# Design review: a minibinder for an RNA-binding S4 domain-containing protein

The target is an RNA-binding S4 domain-containing protein from the Terrabacteria group.

Target sequence: MRLDKYLKVSRLIKRRTVAKNASDGQRVLVNDKIAKPSQTLKENDIITIHFGLKVVTVKVTTLIPPKRMDDYLMYELISEEKKS

Starting binder sequence: SPSLPEQIRRLVRLAVRMAREGGESEADNVAFAMLAQSMVQIAREAGEDRFLRQISGRELEELYRYGRRKLRLRPTREARRFYRLFRRLRRRL

Predicted starting complex, target first:
Amino acid sequence: MRLDKYLKVSRLIKRRTVAKNASDGQRVLVNDKIAKPSQTLKENDIITIHFGLKVVTVKVTTLIPPKRMDDYLMYELISEEKKS
Amino acid sequence: SPSLPEQIRRLVRLAVRMAREGGESEADNVAFAMLAQSMVQIAREAGEDRFLRQISGRELEELYRYGRRKLRLRPTREARRFYRLFRRLRRRL
């Protein structure tokens, strides 16, 4: 699954936030490397999302989207930190 | 991989830190939504009795107040689910 699709279907980034994030300097790393939107993800990949000074790290637990939004999460929240 | 109790404790400690230090920026709102979904899911997977064993009374009160604040300021689905979880757990003590 492409990174851009994963971020959307996993609900890590809302559609409205995607448009603003380009202007706010949001960056996405996969396994500590700057990632292209077209990058293919694997289970257990580590995604780091920079929201300005806030840094959120998640692990990809599955690439299979749930049929119902509340059945399970596609990620595990690892950390939330503030750049200083 | 960490045991379920360890996963719960890690998530609770993260939540308490966010409750004490968090603001209301868009980044804070996104981080809260992720936390809320993770907390609700792990409580569901563990069962509320096992989940409650990993939370102190003080932590439970802090997270209840955090959920109430987030719901009041921005009534999202995530805030409602987080608040209702901790409201329900608080009533069991």

All structures and changes in binding described here are computational predictions, and none has been confirmed by experiment.

## 1. p.Arg81Glu

In the starting binder, the first parent sequence, Arg81 of helix 5 forms a salt bridge with target Asp70. By prediction, p.Arg81Glu probably impairs binding, and it is set aside. The variant cannot be placed reliably on the target, but the likely cause is that an attraction to Asp70 becomes a repulsion.

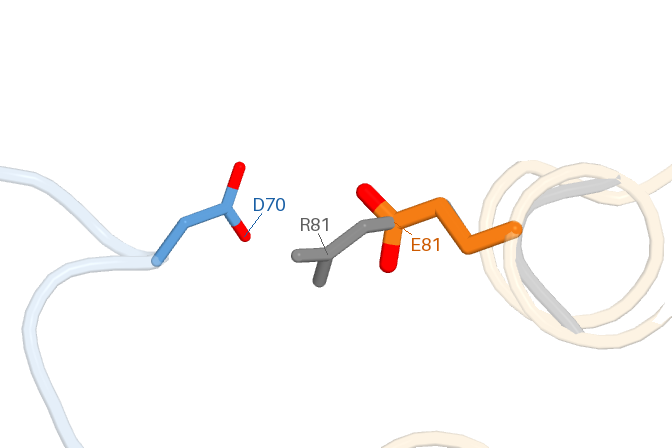
The p.Arg81Glu variant is overlaid on the parent's pose beside target Asp70, with the old side chain gray, the new one orange and the target residue blue. Each close-up shows one of several predicted models, with close polar atoms joined by dashes; some don't hold up in repeat predictions, and the text doesn't count them.

## 2. p.Gln37Pro

Binder Gln37, in helix 2, rests against target Leu73. With p.Gln37Pro, the predicted affinity falls, and the parent sequence stands. No dependable bound arrangement emerges. Proline lacks the backbone amide hydrogen that helices use for hydrogen bonding, so it may unsettle helix 2 in this sequence.

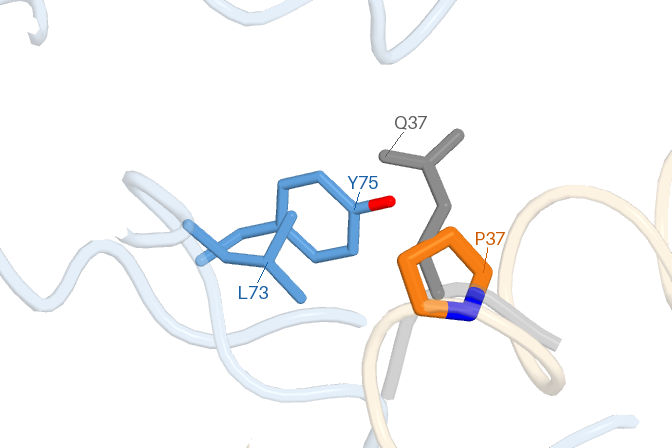
The p.Gln37Pro site is shown with target Leu73 and Tyr75.

## 3. p.Leu14Val and p.Ala31Gly

Binder Leu14, in helix 1, contacts target Leu77, while Ala31, in helix 2, lies against target Lys54. If both substitutions are introduced, the predicted verdict is impairment, so neither is kept. The modelled complex is too uncertain to assign contacts. Both replacements are smaller and less favorable to a helix, and either could be responsible.

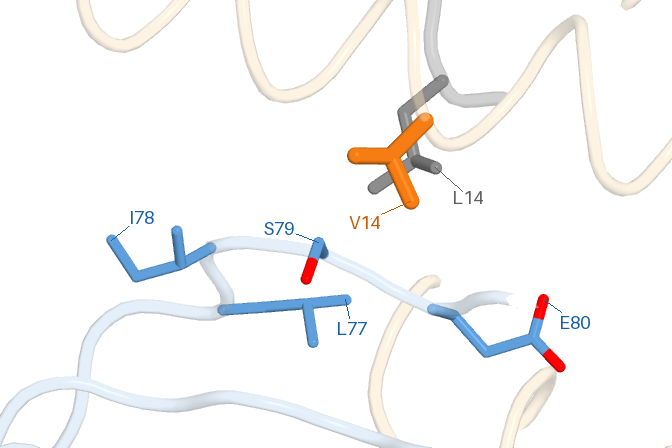
The p.Leu14Val site is shown with target Leu77, Ile78, Ser79 and Glu80.

## 4. p.Arg10Val and p.Ala31Leu

Binder Arg10, in helix 1, only grazes target Glu76 and Ile78, and Ala31 meets target Lys54. The expected effect of this pair on affinity is detrimental, and it is dropped. The binder's placement is again unresolved. Losing a positive charge near Glu76 may hurt, as may crowding Lys54 with leucine.

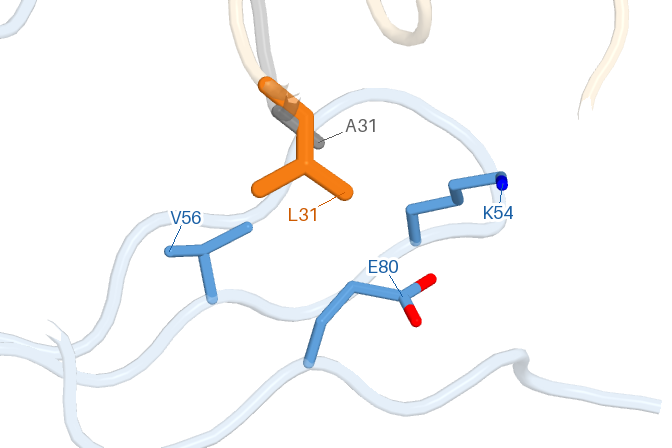
The p.Ala31Leu site is shown with target Lys54, Val56 and Glu80.

## 5. p.Gln7Arg

Binder Gln7, in helix 1, has no consistent contact with the target. Carrying p.Gln7Arg, the binder is predicted to interact far more strongly than the parent sequence, and this variant becomes the new parent.

Arg7 forms a salt bridge with target Glu76. Further along the helix, binder Arg10 now packs against target Ile78, and binder Leu11 against target Glu76 and Leu77, although binder Ala27 loses target Phe51. The long, positive side chain probably anchors helix 1 along this target strand.

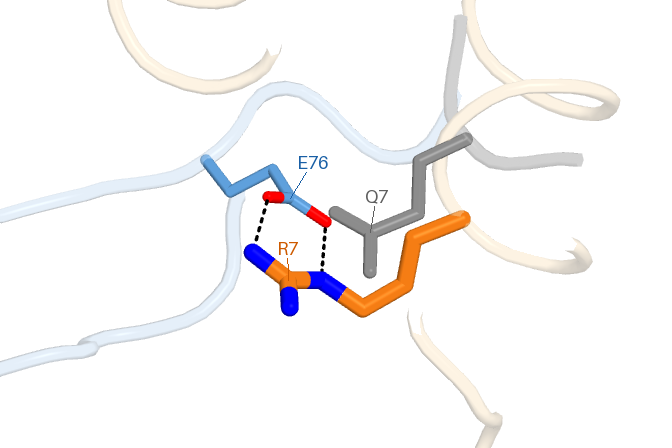
The p.Gln7Arg site is shown with target Glu76.

## 6. p.Leu14Ile and p.Met34Ile

Binder Leu14 now touches target Leu77 and Ser79. Met34, in helix 2, covers a hydrophobic patch of target Leu12, Phe51, Val56, Tyr75 and Leu77. As modelled, the two isoleucines probably improve binding, and both enter the parent sequence.

Each keeps its predecessor's partners. Elsewhere, binder Glu21 gains a salt bridge to target Lys54, Ala27 regains target Phe51, and Asp28 is no longer near the like charge of target Glu80. Binder Leu11 loses target Glu76, and Gln37 loses a hydrogen bond to target Tyr75. The stiffer, branched side chains may seat the helices better, but neither can be credited alone.

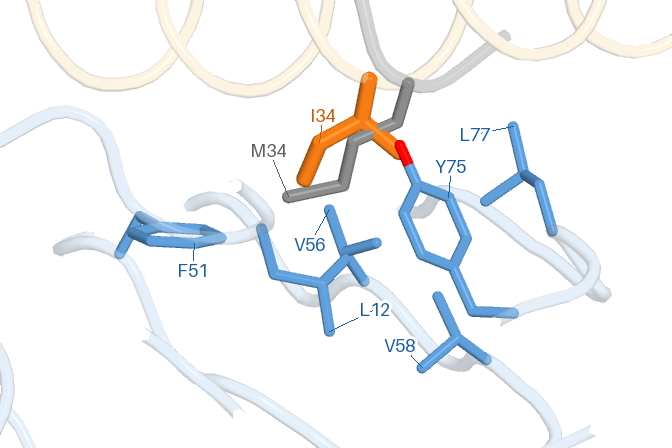
The p.Met34Ile site is shown with target Leu12, Phe51, Val56, Val58, Tyr75 and Leu77.

## 7. p.Ile14Val and p.Arg44Pro

Binder Ile14 lies on target Leu77 and Ser79, and Arg44, in helix 2, hydrogen-bonds to the backbone of target Asp70. With these substitutions, the computed affinity falls, and the parent sequence is retained.

Val14 only skims the target strand, and Pro44 has no steady partner. Shortening one side chain and putting proline in a helix are both plausible costs. New contacts from binder Arg17, Ala31 and Gln41 to target Glu81, Lys54 and the Asp70 backbone, respectively, apparently do not compensate.

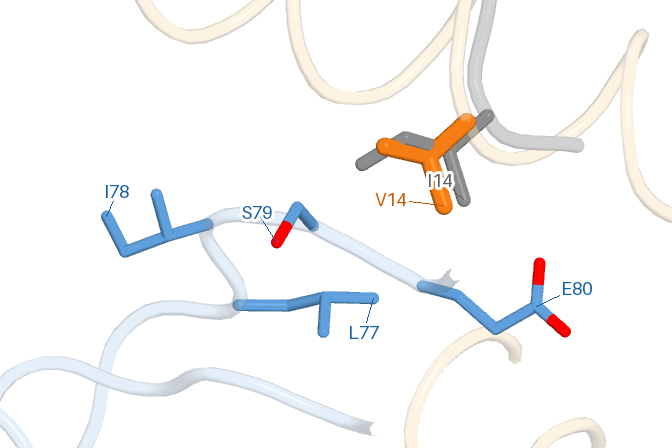
The p.Ile14Val site is shown with target Leu77, Ile78, Ser79 and Glu80.

## 8. p.Ile14Ser and p.Glu78Lys

Binder Ile14 contacts target Leu77 and Ser79, while Glu78, in helix 5, forms a salt bridge with target Lys14. If this pair is introduced, the predicted verdict is severe impairment, and it is discarded.

Neither new residue holds a contact, though binder Arg44 gains a hydrogen bond to the backbone of target Asp71. Lost hydrophobic packing and a reversed charge near target Lys14 may both contribute.

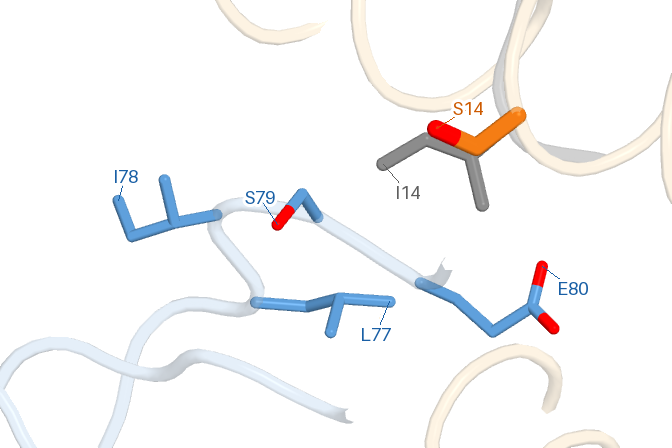
The p.Ile14Ser site is shown with target Leu77, Ile78, Ser79 and Glu80.

## 9. p.Arg77Tyr

Binder Arg77, in helix 5, leans on target Met69 and forms a salt bridge with target Asp70. No appreciable effect on affinity is expected from p.Arg77Tyr, so arginine stays. Tyrosine packs against both residues and hydrogen-bonds to Asp70, which plausibly makes up for the lost charge pair.

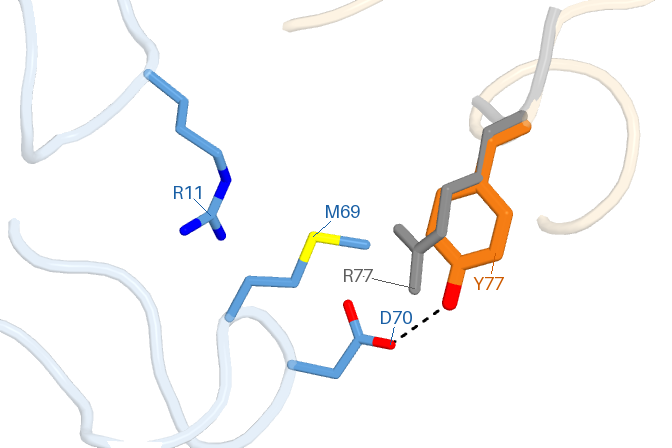
The p.Arg77Tyr site is shown with target Arg11, Met69 and Asp70.

## 10. p.Met18Leu and p.Gly23Glu

Binder Met18, in helix 1, touches target Glu80, whereas Gly23 sits in a loop without a regular target partner. Carrying both substitutions, the binder forms a weaker predicted interaction than the parent sequence, which remains in place.

Leu18 still touches Glu80, and Glu23 finds no partner. Binder Glu21 loses both its salt bridge to target Lys54 and its unfavorable closeness to Glu80. These contacts do not clearly explain the decline; the loop may need glycine's flexibility.

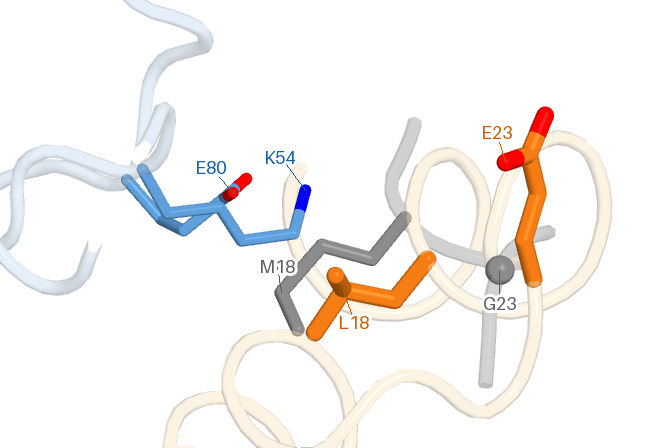
The p.Met18Leu and p.Gly23Glu sites are shown with target Lys54 and Glu80.

## 11. p.Glu21Trp

Binder Glu21, in helix 1, pairs with target Lys54 but also lies near the negative target Glu80. By prediction, p.Glu21Trp probably makes no real difference to binding, and it is not adopted.

Tryptophan makes no lasting contact, while binder Asp28 and Ala31 gain packing against Lys54. Giving up an attraction and a repulsion together may roughly cancel.

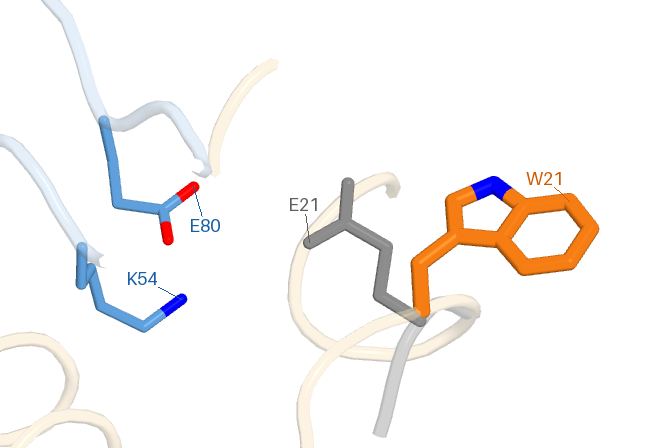
The p.Glu21Trp site is shown with target Lys54 and Glu80.

## 12. p.Val30Ala and p.Gln37Pro

In binder helix 2, Val30 contacts target Phe51 and Gln37 contacts target Leu73. With these substitutions, the predicted affinity rises, and both join the parent sequence.

Ala30 and Pro37 keep the same partners, so the contacts offer no explanation. Proline alone is unfavorable in variant 2, which suggests that context matters. Alanine, smaller and more helix-friendly than valine, may offset its cost, or the substitutions adopted since then may accommodate it.

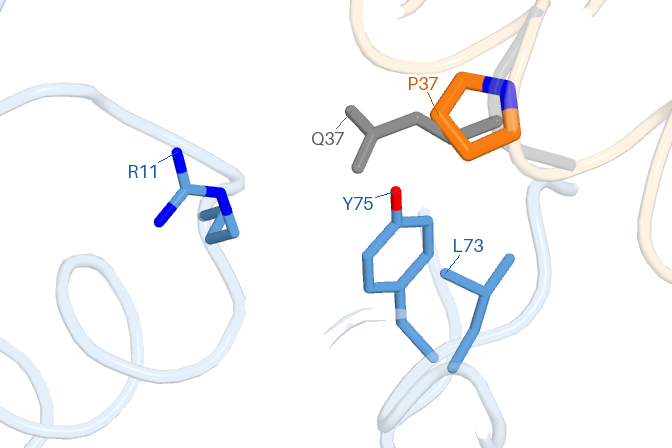
The p.Gln37Pro site is shown with target Arg11, Leu73 and Tyr75.

## 13. p.Met18His and p.Ile34Met

Binder Met18 rests on target Glu80, and Ile34 covers the target's hydrophobic patch. If both substitutions are introduced, the computed verdict is a large impairment, and neither is carried forward.

Met34 retains target Leu12, Phe51 and Val56 but loses Tyr75 and Leu77. His18 hydrogen-bonds to Glu80, binder Gln41 gains a hydrogen bond to the backbone of target Leu73, and binder Glu21 disengages from target Lys54 and Glu80. Poorer coverage of the patch is a plausible cause. However, methionine spans it before variant 6, so histidine or the changed background may share the responsibility.

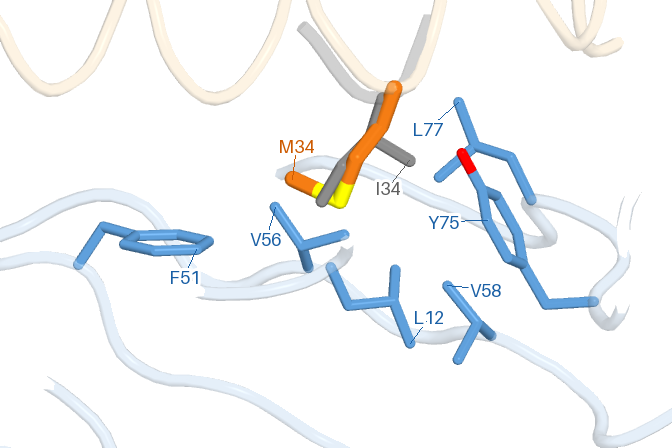
The p.Ile34Met site is shown with target Leu12, Phe51, Val56, Val58, Tyr75 and Leu77.

## 14. p.Arg77Lys

Binder Arg77 packs against target Met69 and pairs with target Asp70. The expected effect of p.Arg77Lys on affinity is essentially none, and the parent sequence is unchanged. Lysine preserves the salt bridge but gives up Met69, suggesting that this packing contributes little.

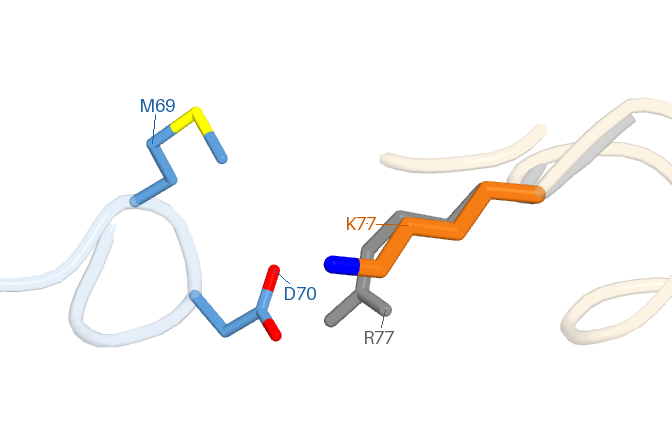
The p.Arg77Lys site is shown with target Met69 and Asp70.

## 15. p.Ile14Ser and p.Asp28Pro

Binder Ile14 sits against target Leu77 and Ser79, and Asp28, in helix 2, forms a salt bridge with target Lys54. Carrying this pair, the binder is modelled to interact more weakly than the parent sequence, which is kept.

Ser14 merely brushes target Glu80, and Pro28 hardly reaches Lys54. Binder Arg10 also loses its salt bridge to target Glu76. These losses probably outweigh new packing of binder Ala31 on target Lys54 and Ser38 on target Leu77, along with relief of the repulsion at binder Glu21.

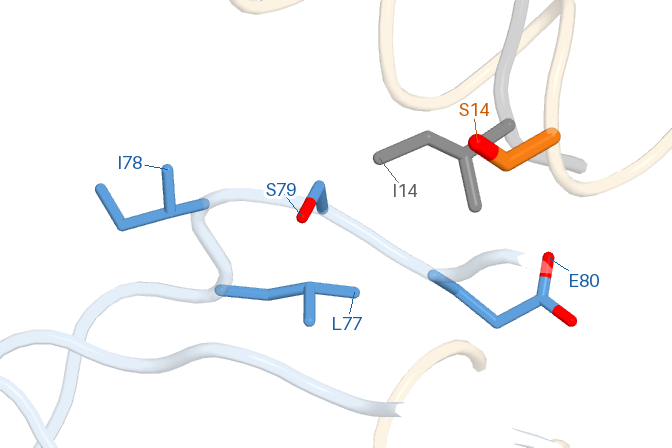
The p.Ile14Ser site is shown with target Leu77, Ile78, Ser79 and Glu80.

## 16. p.Pro5Glu and p.Pro37Glu

Binder Pro5, in helix 1, has no stable target contact, while Pro37 touches target Leu73. As computed, the two glutamates probably leave binding about the same, and they are not adopted.

Glu5 remains unengaged and Glu37 still meets Leu73, so proline seems dispensable there. Binder Arg77 comes near the like charge of target Arg11, and Arg81 loses its packing on target Asp70, without an evident net cost.

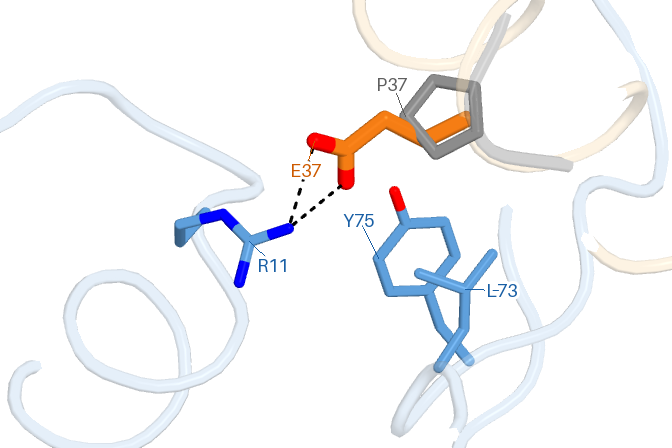
The p.Pro37Glu site is shown with target Arg11, Leu73 and Tyr75.

## The resulting design

Variant 12 is the best overall and is predicted to bind far better than the starting sequence. It carries p.Gln7Arg, p.Leu14Ile, p.Val30Ala, p.Met34Ile and p.Gln37Pro.

Final binder sequence: SPSLPERIRRLVRIAVRMAREGGESEADNAAFAILAPSMVQIAREAGEDRFLRQISGRELEELYRYGRRKLRLRPTREARRFYRLFRRLRRRL

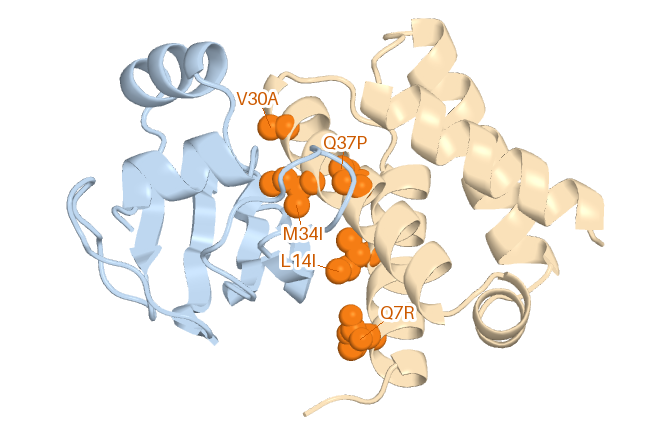
The final complex shows the target in pale blue and the binder in pale orange, with side chains that differ from the start as orange spheres.

## What this target wants from a binder

The predictions favor a first helix held along the target strand from Glu76 to Glu80. Arginine at binder position 7, paired with target Glu76, gives the only gain traced to a single substitution, and binder Arg10 shares that partner. Binder position 14 appears to need a substantial aliphatic side chain against target Leu77, while position 34 covers the hydrophobic patch around target Phe51 and Val56. Isoleucine at both is the favored combination.

Around this core, target Asp70 is best met by arginine rather than glutamate at binder position 81, and its backbone accepts a hydrogen bond from binder Arg44. Binder position 77 tolerates arginine, lysine or tyrosine, each able to donate a hydrogen bond to Asp70. Binder Asp28 pairs with target Lys54, whereas Glu21 seems replaceable. Alanine suffices at binder position 30, and position 37 accepts proline or glutamate in the final background.

The predictions argue against reversing the charge at binder position 81. They also disfavor valine or serine at 14, replacing Met18 or Ala31 with the residues tried, and proline at 28 or 44, although these cautions all rest on paired substitutions.